Tuning a nanobody against a bacterial RES domain-containing protein

The starting design is a nanobody (VHH) modelled against a bacterial RES domain-containing protein. Structures and outcomes alike come from computational prediction, not from experiments. Numbering runs sequentially along each chain, without an antibody scheme.

Target: MTAVWRIEKEKYAREAFSGDGAFFFGGRWNQAGTRIIYASQTLALAALEKFVHLQADCGAMRFVCFKIKIPAGVKIKTLESASLPAGWRKSPATDATKDLGTRWAQKMESALLRVPSVIIPPEFDYLINPRHPDYRLLKIGKPADFSFDPRMWTR

Starting design: EVQLVESGGGLVQAGGSLRLSCAASGRTSIIKIYGWFRQAPGKERTFVARINTDDGSTYYADSVKGRFTISRDNAKNTVYLQMNSLKPEDTAIYYCAAAHDNMGSSPADYWGQGTQVTVSS

The two are predicted to dock like this:
Amino acid sequence: MTAVWRIEKEKYAREAFSGDGAFFFGGRWNQAGTRIIYASQTLALAALEKFVHLQADCGAMRFVCFKIKIPAGVKIKTLESASLPAGWRKSPATDATKDLGTRWAQKMESALLRVPSVIIPPEFDYLINPRHPDYRLLKIGKPADFSFDPRMWTR
Amino acid sequence: EVQLVESGGGLVQAGGSLRLSCAASGRTSIIKIYGWFRQAPGKERTFVARINTDDGSTYYADSVKGRFTISRDNAKNTVYLQMNSLKPEDTAIYYCAAAHDNMGSSPADYWGQGTQVTVSS
Repeated sequence: MTAVWRIEKEKYAREAFSGDGAFFFGGRWNQAGTRIIYASQTLALAALEKFVHLQADCGAMRFVCFKIKIPAGVKIKTLESASLPAGWRKSPATDATKDLGTRWAQKMESALLRVPSVIIPPEFDYLINPRHPDYRLLKIGKPADFSFDPRMWTR
Repeated sequence: EVQLVESGGGLVQAGGSLRLSCAASGRTSIIKIYGWFRQAPGKERTFVARINTDDGSTYYADSVKGRFTISRDNAKNTVYLQMNSLKPEDTAIYYCAAAHDNMGSSPADYWGQGTQVTVSS
């Protein structure tokens, strides 16, 4: 059984699995208008993924984390880095990766898509399609308090 | 803090045009993305258009492509939605939204109060 992790702002803990953030603004792997839940292979990776987009004045912001257990019968499609479009690691993200994840979600290919992390390329992030029938099989843990180490904000 | 105030809504006949404005104030330099969303009565809020502050790139919902244009005036800290060829299906409350991160993990950080657009047949 694979476990993945998601960090969310505490004020959005109840909406953490709605896909609203990706739906409203898009993400690296989806265009706006498509519901995707982003998670990471490890809690440490999830923390790095969240941190690189926070402003220095977010040190007082409160977060929660979720452990998501994926039963063995749930299909996970994997995109390997060797098969990705040129520029997939650019910042800001280009339409190439956004369209890839959008089409995967629209076609209902799997409940999860495993993609390389731009931050830590040997590791993976996971896209979760909340509209896929197998989404209901995922075991989403209760929110737990999460804090970045205070020294991360003062460097 | 960022505050967003929409204006320009109203009643318009099908086929007509309307331009919405979203005035942003406060710490606007931290905003990476602006968007327009809409909510018809009894339905969930849906995406209309977005614009990235870094490179000005835009993206539109399929239902509005070719009819709506999002734009931004940096000097005025104002985001616009030009709505042409309006249809009764476009009737909704239109919300301006902004976020200071766009990694697809969180809802927008700031929302306006909304402005009503009503398209009569």

The binder gathers Ile33, Phe37, Ala99, Ala108 and Trp111 around the target's Phe24 and Phe25. Its CDR3 also forms salt bridges from Asp101 and Asp109 to target Lys9, and hydrogen bonds from Ser105 and Ser106 to target Arg6, Glu8 and Lys50. Each round is compared with the working design, the best so far, and only substitutions that improve on it carry forward.

1. D101E/G104A/S106L is predicted to impair binding. The model can no longer place the binder reliably. Leucine cannot reproduce the hydroxyl bonds from Ser106 to target Glu8 and Lys50, a plausible cost, though the other CDR3 substitutions may contribute.

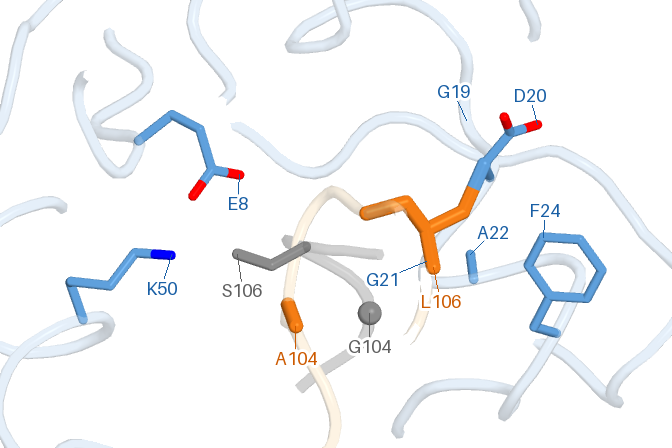
S106L and G104A near target Glu8, Gly21 and Lys50, with old side chains gray, new ones orange and target residues blue. Only one of the repeated predictions is pictured each time, with dashes for its possible hydrogen bonds; the text follows the consensus of the predictions, so the two can differ.

2. I33M/G35V, both in CDR1, scores above the starting design and is kept. Met33 rests against target Phe25 as isoleucine did, while Val35 reaches target Phe24 and Phe25, where glycine had little contact. Filling space beside these rings probably helps, although neither substitution is tested alone here.

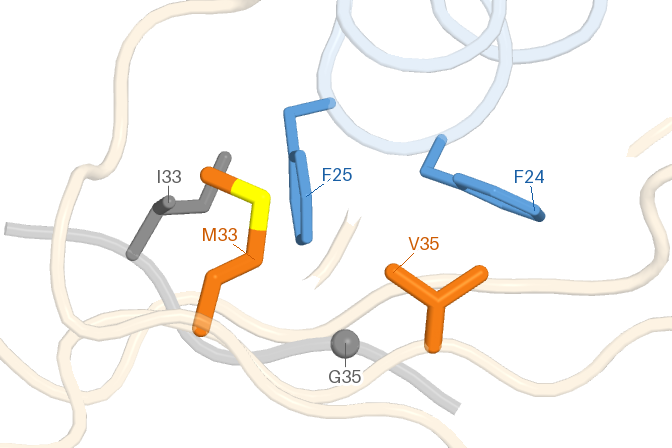
I33M and G35V beside target Phe24 and Phe25.

3. V35T/Y59F/G104D is predicted to be deleterious, and no dependable pose emerges. Thr35 brings a hydroxyl to a position that faced the target's phenylalanines. Asp104 adds bulk and charge where the CDR3 backbone bonded to target Ala22 and Gly26. Either could hurt, as could changing CDR2 Tyr59, which touched target Gln31.

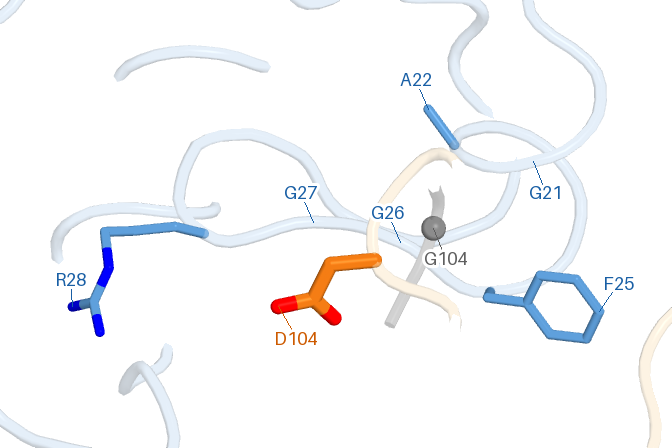
G104D near target Ala22, Gly26 and Arg28.

4. A99L scores far below the working design. Ala99 in CDR3 sat against target Phe25, and with leucine the binding arrangement becomes uncertain. The larger side chain may not fit this particular loop and pose, but there are no new contacts to confirm that.

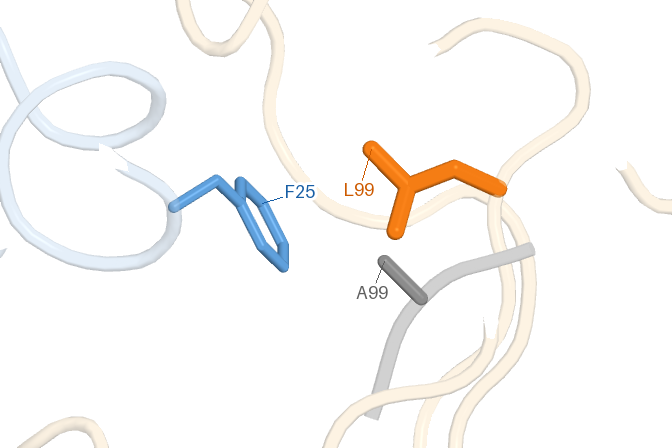
A99L next to target Phe25.

5. H100Q/P107G/A108P comes out ahead in the prediction, so all three CDR3 substitutions stay. Gln100 gains a backbone hydrogen bond to target Gln55, which histidine only grazed. Pro108 retains alanine's contact with target Phe24 and Phe25 and bonds through its backbone to target Tyr12, while Gly107 gives up proline's packing on Tyr12 and Asp20. Moving the rigid proline along may suit the loop's shape.

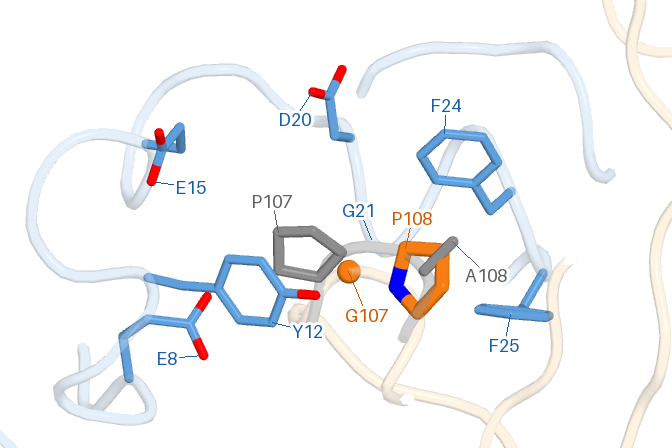
A108P and P107G near target Tyr12, Phe24 and Phe25.

6. A98P/Q100L is predicted to diminish binding. Pro98, at the base of CDR3, makes no lasting contact, and Leu100 loses the backbone bond to target Gln55. New contacts along binder residues 104 to 106 apparently fail to offset losses that include the salt bridge from binder Arg27 to target Asp57.

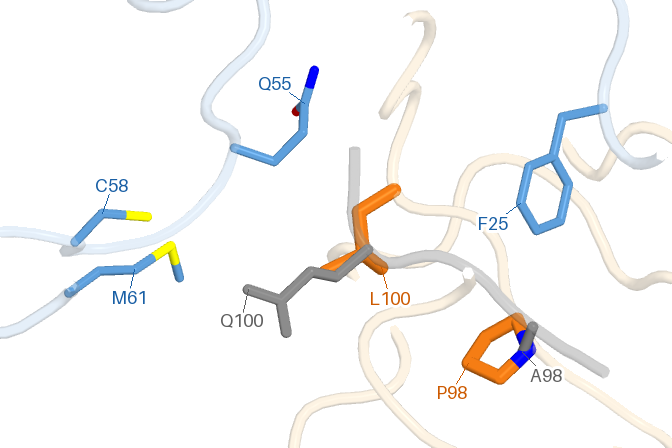
Q100L and A98P with target Phe25, Gln55 and Met61.

7. With A98L/P108I, the design falls far behind in the prediction and has no reliable placement. Ala98 hardly reached target Phe25, whereas Pro108 engaged target Tyr12, Phe24 and Phe25. Extra bulk or the loss of proline's rigidity could disturb CDR3, and this round cannot separate the two.

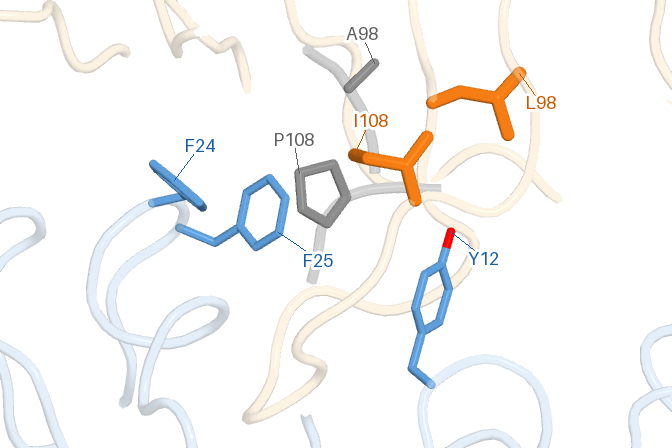
P108I and A98L near target Tyr12, Phe24 and Phe25.

8. M33G/V35G scores below the working design. Neither glycine holds on to the target, and the binder shifts, losing its links to target Gln55 and Asp57. The target's phenylalanines seem to need side-chain bulk from this part of CDR1.

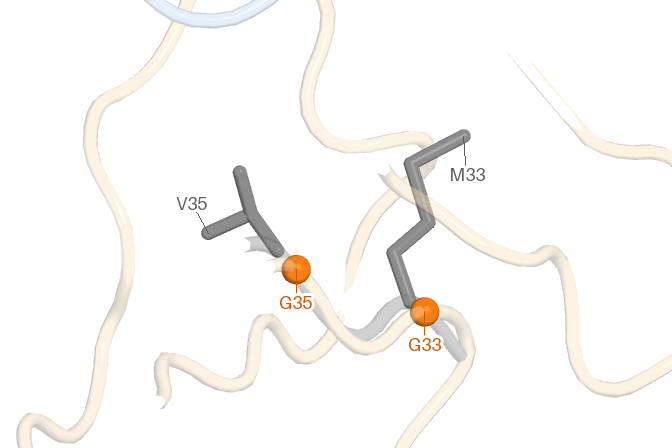
V35G and M33G, with the old binder laid onto the new pose and no target residue close enough to draw.

9. The prediction for I30T/S105P is weaker binding. Thr30 in CDR1 loses the backbone bond to target Gln55. Pro105 leans on target Tyr38 but gives up serine's hydrogen bonds to target Arg6 and Lys50. With neither a hydroxyl nor a backbone NH, proline looks poorly suited to this polar patch.

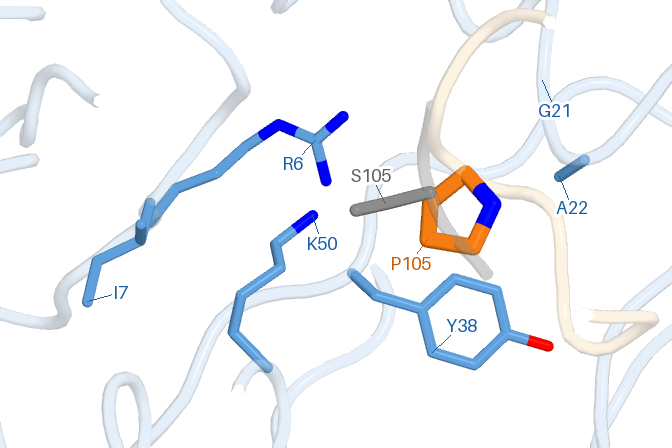
S105P among target Arg6, Tyr38 and Lys50.

10. A99L/Q100N is predicted to boost binding and becomes the working design. The pose shifts: Leu99 lies against target Phe25, Asn100 trades the bond to target Gln55 for glancing contact with His53 and Cys58, and binder Phe47 picks up target Phe24. Since A99L fared badly in round 4, the remodelled CDR3 and new pose may be what accommodate it.

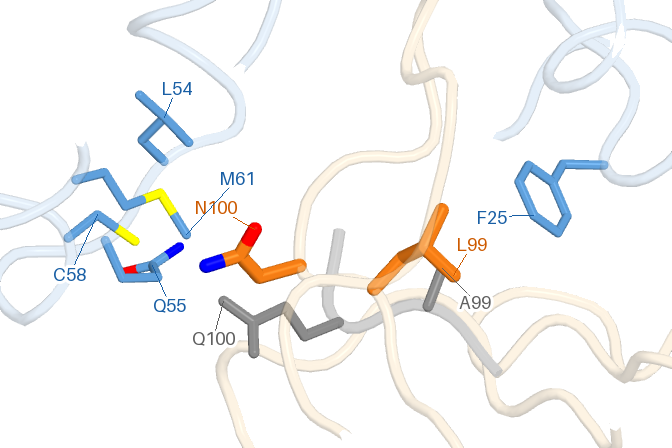
Q100N and A99L near target Phe25, Gln55 and Cys58.

11. I30Y/S106H is predicted to impair binding severely. Tyr30 keeps contact with target Gln55 and adds a backbone bond. His106, however, only rests on target Tyr12, whereas serine also hydrogen-bonded to target Arg6, Glu8 and Glu15. Losing that network is the likelier cause.

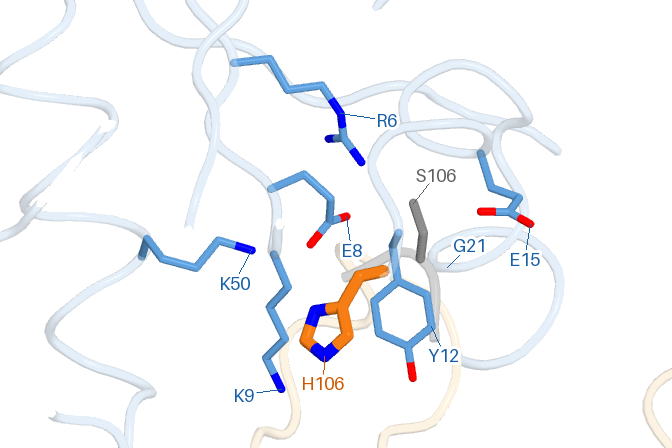
S106H near target Arg6, Glu8, Tyr12 and Glu15.

12. I30S is predicted to be neutral, so isoleucine stays. Serine still touches target Gln55 and adds a hydrogen bond to it, suggesting that this position can exchange hydrophobic bulk for a polar contact at little cost.

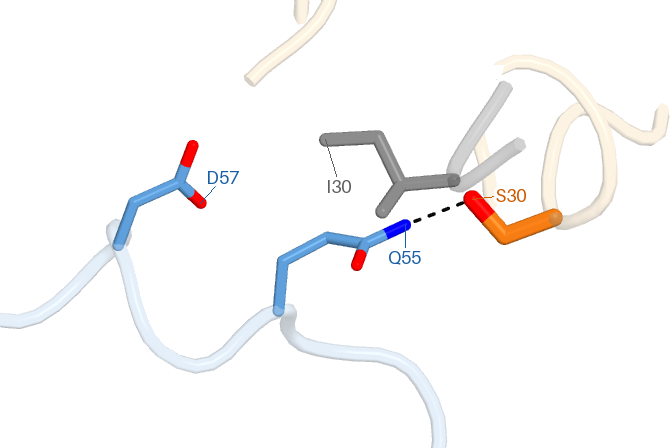
I30S beside target Gln55 and Asp57.

13. M33R/G104L scores well below the working design. Arg33 still meets target Phe25 and bonds to its backbone. Leu104 keeps the backbone bond to target Arg6 while pressing on target Tyr38, Glu49 and Lys50, and binder Asp101 loses its salt bridge to that lysine. Charge beside the aromatic ring or crowding in the polar patch could outweigh the added contacts.

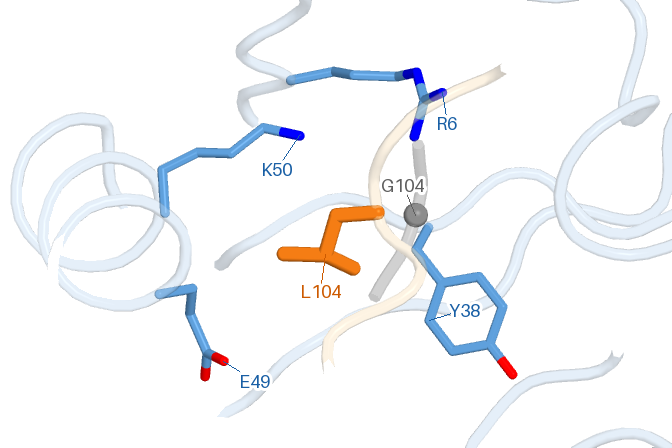
G104L against target Arg6, Tyr38, Glu49 and Lys50.

14. N52L/N100Q is predicted to be beneficial and is carried forward. Leu52 in CDR2 brushes target Phe25 and Lys98, where asparagine had no persistent contact. The longer Gln100 skims more of the target, now including Leu54, Gln55 and Met61. These light contacts do not clearly explain the gain.

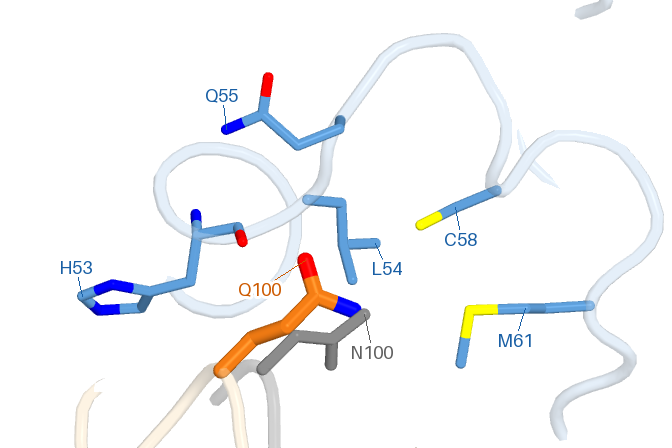
N100Q near target His53, Leu54, Gln55 and Met61.

15. I30V/D54M scores level with the working design and is set aside. Val30 still touches target Gln55, and Met54 in CDR2 touches target Pro92 as aspartate did. Neither site appears very selective between these side chains.

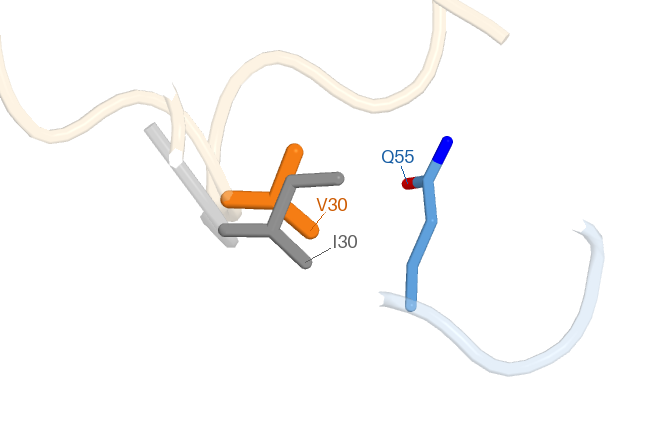
I30V next to target Gln55.

16. M103L leaves predicted binding essentially unchanged, and methionine is retained. This CDR3 position swaps contact with target Arg28 for Glu49, while the salt bridge from binder Asp101 to target Lys50 disappears. That bridge is apparently dispensable here, so its loss alone is unlikely to explain round 13.

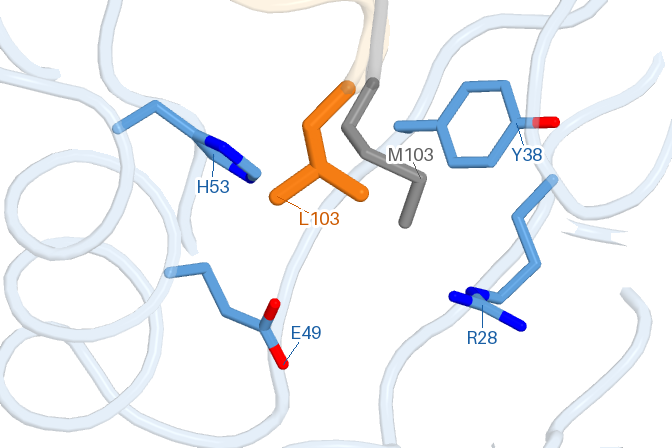
M103L among target Arg28, Tyr38 and Glu49.

17. M33I, restoring the original residue, is predicted to improve binding and is adopted. Both side chains contact target Phe25, and binder Tyr59 actually loses its contact with target Phe24. The contacts offer no clear reason, though the stiffer isoleucine may fit the current pose better.

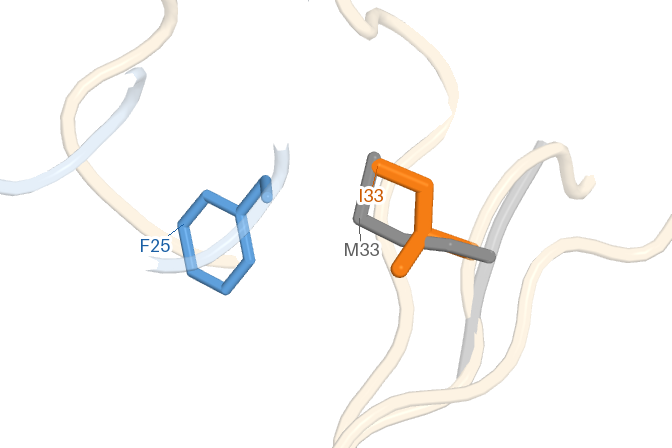
M33I beside target Phe25.

18. G107R comes out far behind in the prediction. Arginine lies against target Tyr12, but glycine's backbone bond to target Lys9 is gone. So are the hydrogen bonds from binder Ser105 to Lys9 and from Ser106 to target Arg6 and Glu8. The large side chain probably displaces this stretch of CDR3.

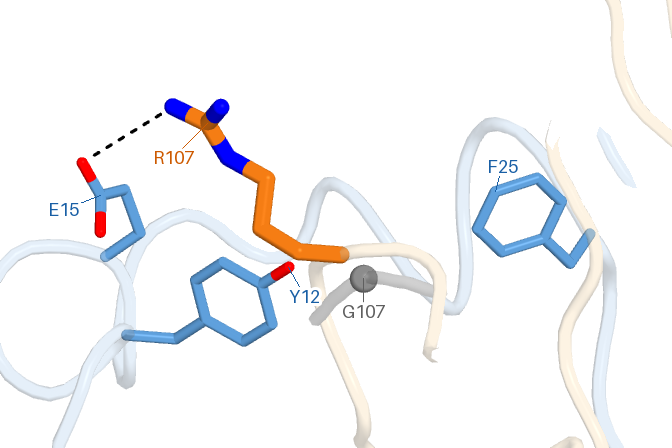
G107R near target Tyr12, Glu15 and Phe25.

The best design is the one from round 17, carrying G35V/N52L/A99L/H100Q/P107G/A108P. It scores far above the start, and its interface is predicted with confidence.

Final design: EVQLVESGGGLVQAGGSLRLSCAASGRTSIIKIYVWFRQAPGKERTFVARILTDDGSTYYADSVKGRFTISRDNAKNTVYLQMNSLKPEDTAIYYCAALQDNMGSSGPDYWGQGTQVTVSS

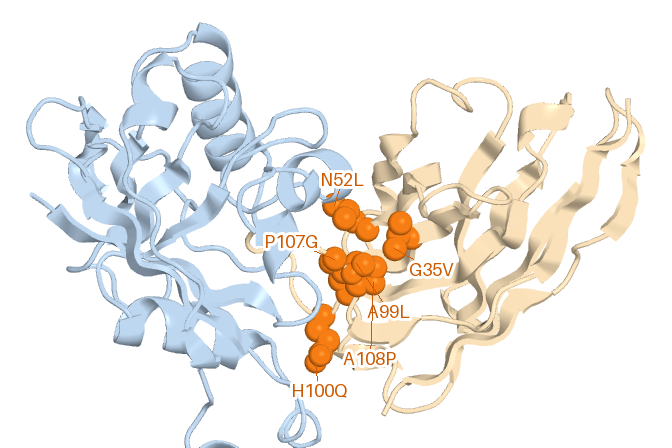
The final complex, with the target pale blue, the binder pale orange and side chains that differ from the start as orange spheres.

The predictions favor a hydrophobic cradle for target Phe25 and neighbouring Phe24, built from binder Ile33, Val35, Phe47 and Leu99, with Arg50 bonding to the target backbone. Leucine at 99 depends on the surrounding loop, and stripping 33 and 35 to glycine is disfavored.

They also favor a compact CDR3 stretch of Gly104, Ser105, Ser106, Gly107 and Pro108, whose backbone and hydroxyls bond to target Arg6, Glu8, Lys9, Tyr12 and Glu15. Binder Asp109 pairs with target Lys9, and Gln100 reaches the backbone of target Gln55. Binder positions 30, 54 and 103 tolerate some variation.

The main thing to avoid is bulk at binder positions 104 to 107, most clearly arginine at 107. Replacing the serines or enlarging Gly104 or Ala98 also accompanies poorer predictions, though only in combination with other substitutions. Added packing here does not seem to compensate for lost hydrogen bonds.